Q: The target is a DUF3658 domain-containing protein from Burkholderiaceae, possibly just one domain of it, and the binder is a nanobody.

Target sequence: MTSRQEQAVQSLNAAQLQQIDEAIMRNVISNWRKVSRVVGTALVENSEHIKDIPDLFYAQRIGMLAAAGKLEITGDALDIRHTEVRLPTKA

Starting design: QVQLQESGGGLVQAGGSLRLSCAASGNIDDFELMGWYRQAPGKEREFVAAIFEDGDALYADSVKGRFTISRDNAKNTVYLQMNSLKPEDTAVYYCASFFGGYWGQGTQVTVSS

Predicted structure:
């Protein structure tokens, strides 16, 4: 993580954290999808409003959303190339 | 270390075309999501396009239908084909490794009206 990325994470406010989580959830679907795909798409969608936030921070948010029951996850969220996520099947 | 070298910028008439190239070297894991930002004078850096290693691409709304991003994984090179250029596209274009947090020195694109 670069110095710019560290400073950006430390400067995040509650509205920006919500925007990160919302971008993640917009990119999770009912079928399994790799964390890296969700993270990359969410990061790009936020790139004009929320700059320099690292991919692994988005992955940490995915882990927290999974722990809160907002999405299903197949493994460690930080293993972004192999772990997959989807919307909960239990409605 | 990751090194990103842009080329292909220049002066072009409105409605014209340019093709930007970005040669990447370094840790291949940082190259999964590659693409382009741009920055016009007095403006904030703006996302243009990105492409995943498998060829799936993302575009800013302002460039959809006019710009095409592609990559050659064997050469570790990303391309941006820019068609139907407008004066609003005038900027320094930076190649980026989005997961790595790196970008290059930039290449100037100037679109005259």

How does this design sit?

A: It lies along a target helix. Numbering each chain sequentially, with no antibody scheme, the binder's Leu33, Phe47, Phe52, Leu58 and Phe99 together cover the target's Ser36, Arg37, Gly40, Thr41 and Val44. Phe99 also reaches the target's Asp55 and Ile80. The binder's Asp54 and Asp56 form salt bridges with target Arg37, while its Asp29 and Glu32 engage target Arg81.

All structures and binding effects here are a prediction model's presumably reasonable guesses, not measurements. Each variant is built on and compared with the template, the best design so far.

Q: What happens with Leu33Pro and Phe52Gln in the binder?

A: The variant scores far below the template, and the model cannot place it reliably. Leu33 in CDR1 and Phe52 in CDR2 both cover target Gly40. Glycine leaves a bare patch of helix that hydrophobic bulk can fill, so either substitution could be costly.

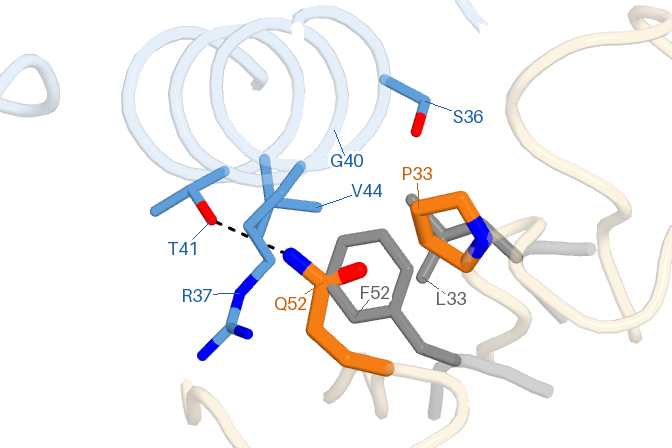
Leu33Pro and Phe52Gln near target Arg37 and Gly40, with old side chains gray, new ones orange and target residues blue. Dashes in these pictures mark polar contacts in a single prediction; the text counts only contacts that most of the models share.

Q: And Phe99Lys, in CDR3?

A: Predicted binding is reduced. Lysine stays against the target's Asp55 but gives up the ring's contacts with Ser36, Gly40 and Ile80, and binder Asp29 loses Arg81. A nearby opposite charge apparently cannot make up for this.

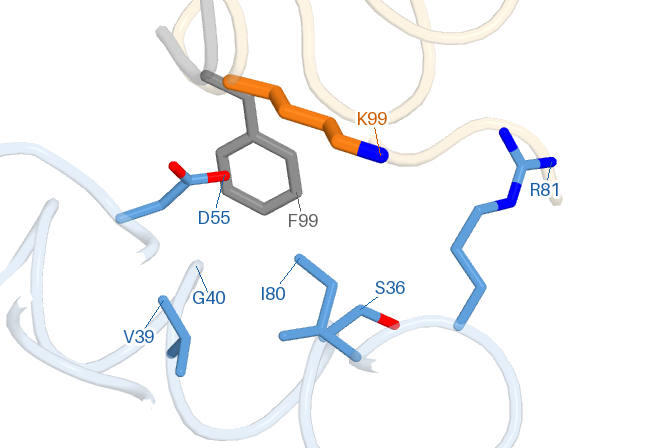
Phe99Lys with target Ser36, Gly40, Asp55 and Ile80.

Q: What does Phe52Glu do alone?

A: It underperforms badly in silico, with no dependable pose. Glutamate might seem a match for target Arg37, but the ring lies against both that residue and Gly40, a spot that probably needs a broad nonpolar surface.

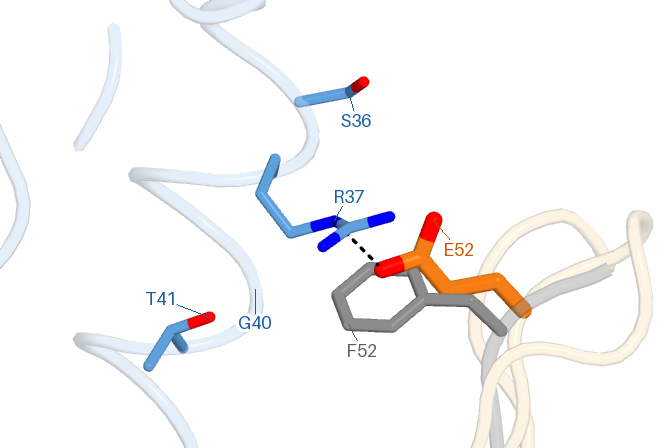
Phe52Glu beside target Arg37 and Gly40.

Q: How about Asp29Ile with Phe99Leu?

A: Predicted binding is essentially unchanged, and the template stays. Ile29 lets go of target Arg81, and Leu99 keeps only Ser36. Binder Asp30 picks up a salt bridge to Arg81, which may offset the losses.

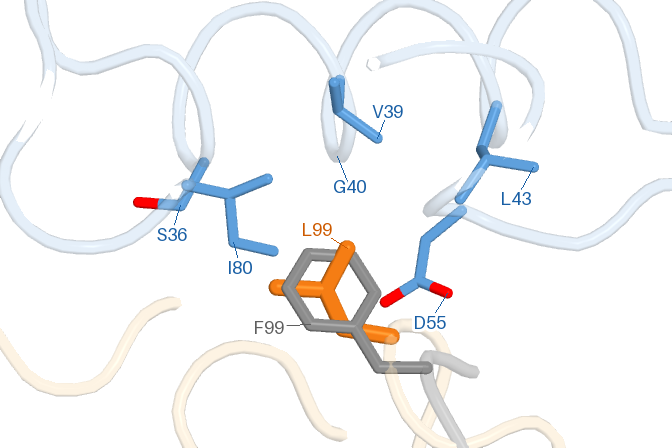
Phe99Leu among target Ser36, Gly40, Asp55 and Ile80.

Q: What comes of Leu58Tyr, in CDR2?

A: It outperforms the template in silico and replaces it. Leucine touches the target's Thr41 and Val44, tyrosine only Thr41. Meanwhile binder Phe99 trades Ile80 for Leu43, and Gly100 gains a backbone hydrogen bond to target Asp55. The benefit may come from how the whole binder settles.

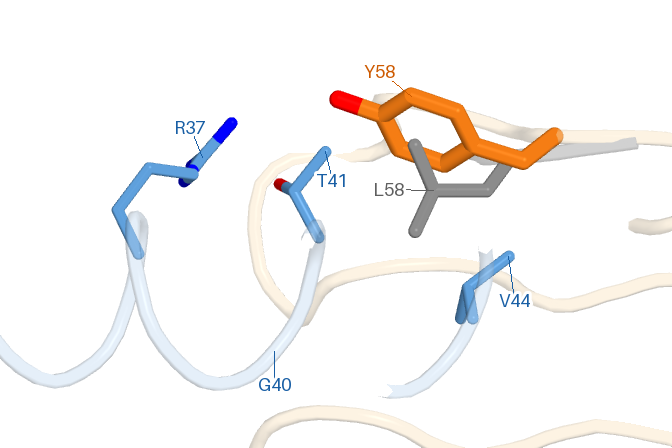
Leu58Tyr next to target Thr41 and Val44.

Q: Suppose Asp54Glu is paired with Gly100Tyr?

A: The pair is less likely to bind, by the model. Glu54 preserves the salt bridge to target Arg37, but Tyr100 only grazes Asp55 and Arg81, without glycine's backbone hydrogen bond. That makes position 100 the likelier cause, though neither substitution is isolated.

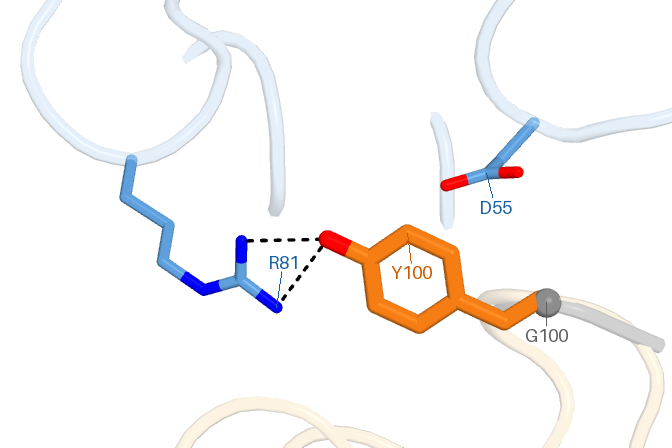
Gly100Tyr near target Asp55 and Arg81.

Q: What about Leu33His and Phe52Met?

A: Predicted binding is sharply reduced. His33 adds a hydrogen bond to the backbone of target Ser36, and both new residues still touch Gly40. However, Met52 lacks the ring's contact with Arg37, and the binder's Glu32 and Gly100 lose their hydrogen bonds. Merely reaching Gly40 seems insufficient.

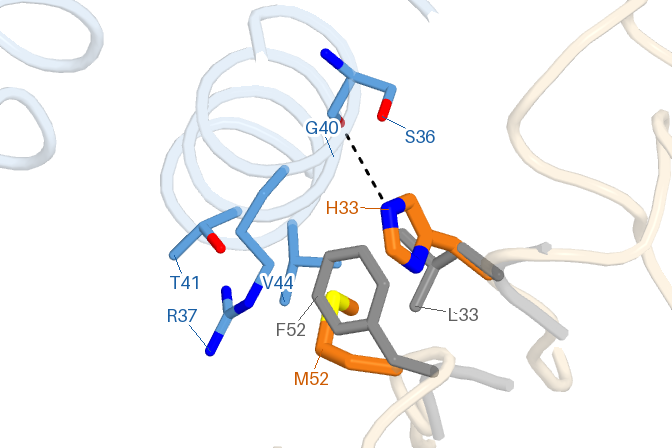
Leu33His and Phe52Met around target Ser36, Arg37 and Gly40.

Q: And Phe31Leu with Phe52Trp?

A: This variant scores above the template and takes its place. Position 31 has no lasting target contact either way, while Trp52 covers Arg37 and Gly40 as phenylalanine does. Binder Leu33 now reaches Val44, and Phe99 regains Ile80 in place of Leu43. The larger ring plausibly fits better, but Leu31 could contribute indirectly.

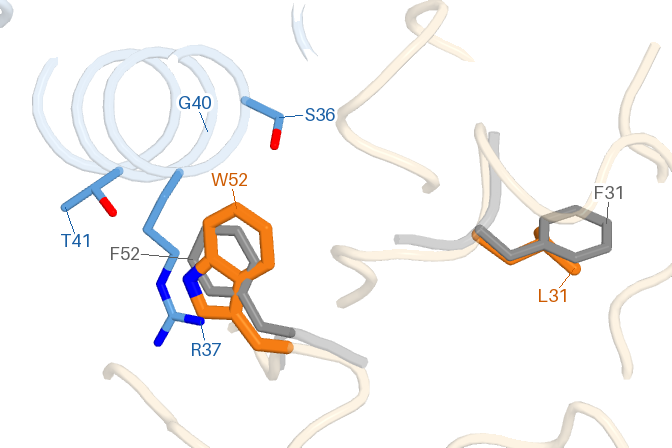
Phe31Leu and Phe52Trp, with target Arg37 and Gly40.

Q: How does Phe98Lys fare?

A: It is far less likely to bind, by the model. In the template, this CDR3 ring rests against target Val44, whereas lysine finds no stable partner. A charged side chain probably suits that hydrophobic spot poorly.

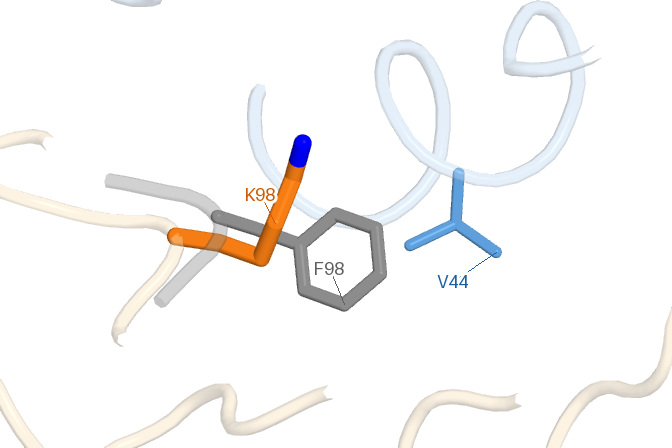
Phe98Lys beside target Val44.

Q: What follows from Asp29Ser and Phe99Asn?

A: The variant falls far below the template in silico, and its pose is uncertain. Serine cannot keep Asp29's salt bridge to target Arg81, and small, polar asparagine is a poor stand-in for a ring spanning Ser36, Val39, Gly40, Asp55 and Ile80. Both may matter.

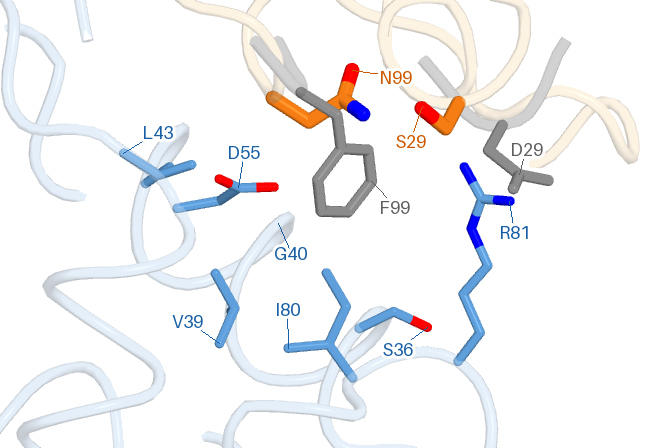
Asp29Ser and Phe99Asn, with target Ser36, Gly40, Ile80 and Arg81.

Q: And Asp29Pro with Leu33Met?

A: Predicted binding drops steeply. Pro29 retains the backbone hydrogen bond to target Arg81 but not the salt bridge, and Met33 still touches Gly40 and Val44. Binder Gly100 loses its bond to Asp55, and Phe47 its contact with Glu48. These changes hardly explain so large a drop.

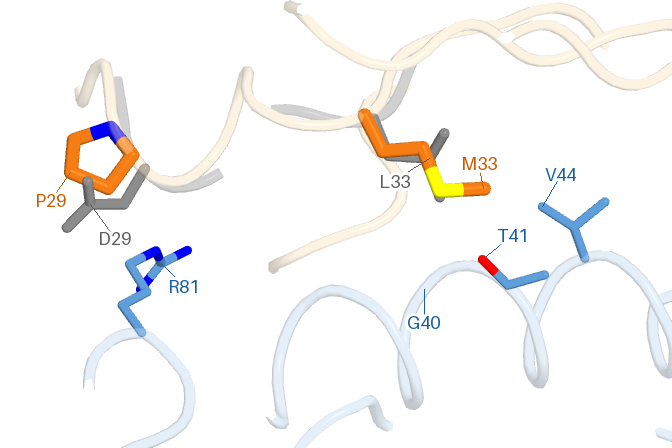
Asp29Pro and Leu33Met near target Gly40, Val44 and Arg81.

Q: What about Asp29Asn and Gly101Asn?

A: Together they underperform the template in silico. Asn29 stays against target Arg81 but lacks the charge for a salt bridge, and position 101 only brushes Gln5 before and after. Binder contacts with Val39, Ser47 and Asp55 also slip, so the cause may extend beyond charge.

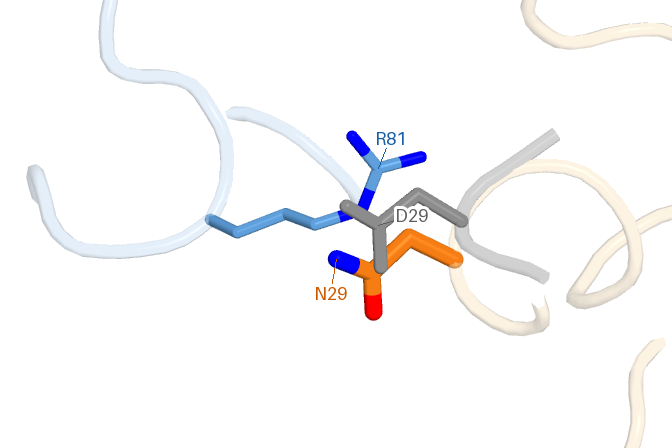
Asp29Asn beside target Arg81.

Q: What does Leu33Ala do?

A: It scores far below the template. Alanine appears too short to reach the target's Gly40 and Val44, and binder Gly100 loses its bond to Asp55. A regained hydrogen bond from Glu32 to target Ser36 does not compensate.

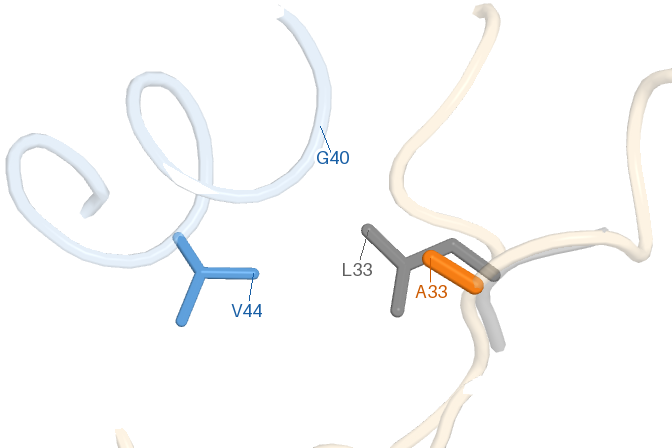
Leu33Ala facing target Gly40 and Val44.

Q: And Phe99Tyr?

A: By the model, it is much less likely to bind. Tyrosine keeps most of the ring's contacts and hydrogen-bonds to the target backbone at Ser36 and Gly40, but Val39 is lost, as is the bond from Gly100 to Asp55. Accommodating the hydroxyl may displace CDR3.

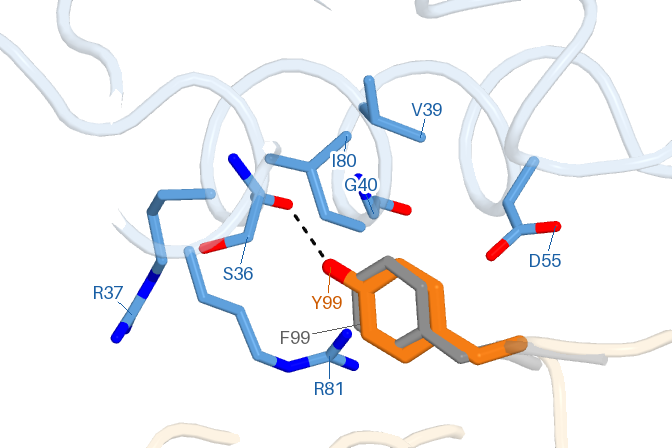
Phe99Tyr among target Ser36, Val39, Gly40 and Asp55.

Q: How do Asp30Leu and Asp56Val turn out?

A: Predicted binding is improved, and this becomes the template. Position 30 gives up a glancing contact with target Arg81, Val56 loses the salt bridge to Arg37, and binder Glu32 settles against Arg81. The contacts do not really explain the gain, though the remaining acids may be enough for both arginines.

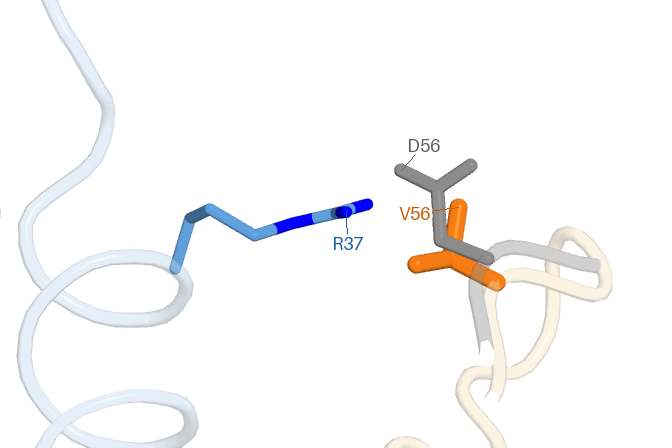
Asp56Val beside target Arg37.

Q: What about Asp54Thr with Phe99Asn?

A: The variant underperforms by a wide margin in silico and adopts a different pose. Thr54 loses the salt bridge to target Arg37, while Asn99 exchanges the ring's broad coverage for a backbone hydrogen bond to that arginine. Either loss could unseat the binder.

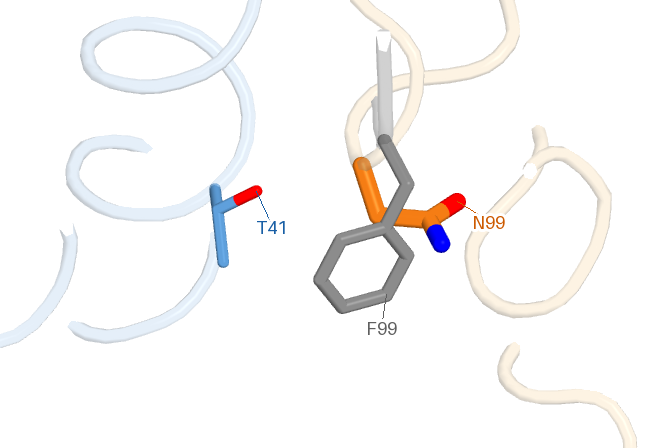
Phe99Asn near target Thr41, with the old binder overlaid on the new pose.

Q: And Asp29Gly with Phe98Ile?

A: Predicted binding is greatly reduced. Gly29 meets target Arg81 only through a backbone hydrogen bond, and Ile98 touches Leu43 instead of Val44. Binder Arg45 also loses its salt bridge to target Asp52, and Gly100 its bond to Gln5. Hydrophobicity alone may not suffice at 98, though the glycine could share the blame.

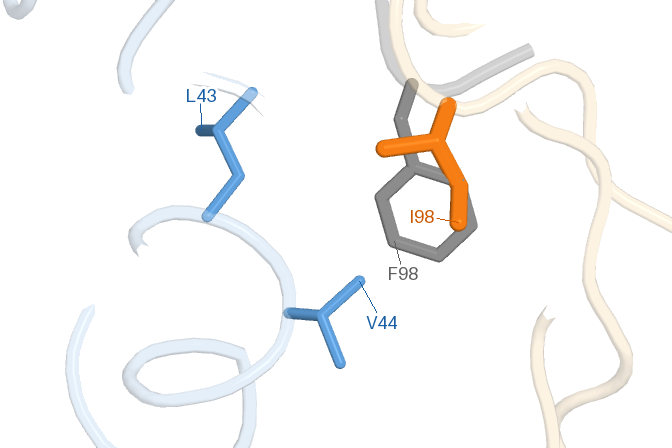
Phe98Ile near target Leu43 and Val44.

Q: Which design comes out best overall?

A: The one carrying Asp30Leu, Phe31Leu, Phe52Trp, Asp56Val and Leu58Tyr. It scores far above the start, with a confidently predicted interface in which Tyr58 hydrogen-bonds to target Thr41 and touches Val44.

Final design: QVQLQESGGGLVQAGGSLRLSCAASGNIDLLELMGWYRQAPGKEREFVAAIWEDGVAYYADSVKGRFTISRDNAKNTVYLQMNSLKPEDTAVYYCASFFGGYWGQGTQVTVSS

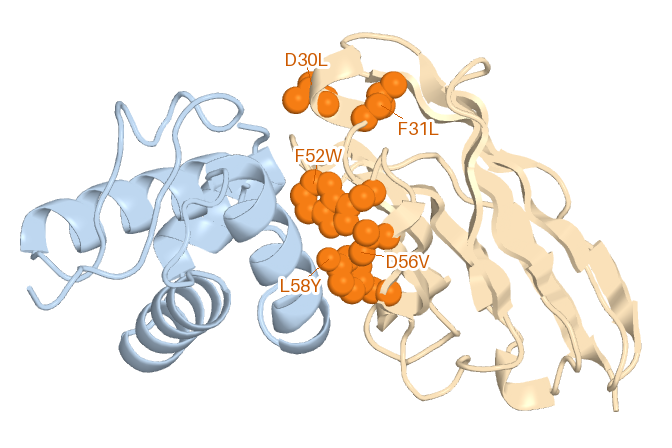
The whole final complex, with the target pale blue, the binder pale orange and side chains that differ from the start as orange spheres.

Q: What does this target want from a binder?

A: The predictions favor large hydrophobic side chains over the helix face around the target's Gly40 and Val44. In the binder, that means leucine at 33, an aromatic ring at 52, tyrosine at 58, and phenylalanine at 98 and 99. Leucine at 99 is tolerated in one pairing, without a gain.

Around this core, they favor keeping binder Glu32 and Asp54 opposite target Arg81 and Arg37, and glycine at 100, whose backbone bonds to target Gln5 and Asp55. Asp29 is also safer kept, although it is only changed alongside other substitutions. The acids at 30 and 56 appear dispensable.

The changes to avoid are shrinking Leu33, putting charge at 52, 98 or 99, and adding a hydroxyl to Phe99. In these models, a new hydrogen bond does not make up for a disturbed hydrophobic fit.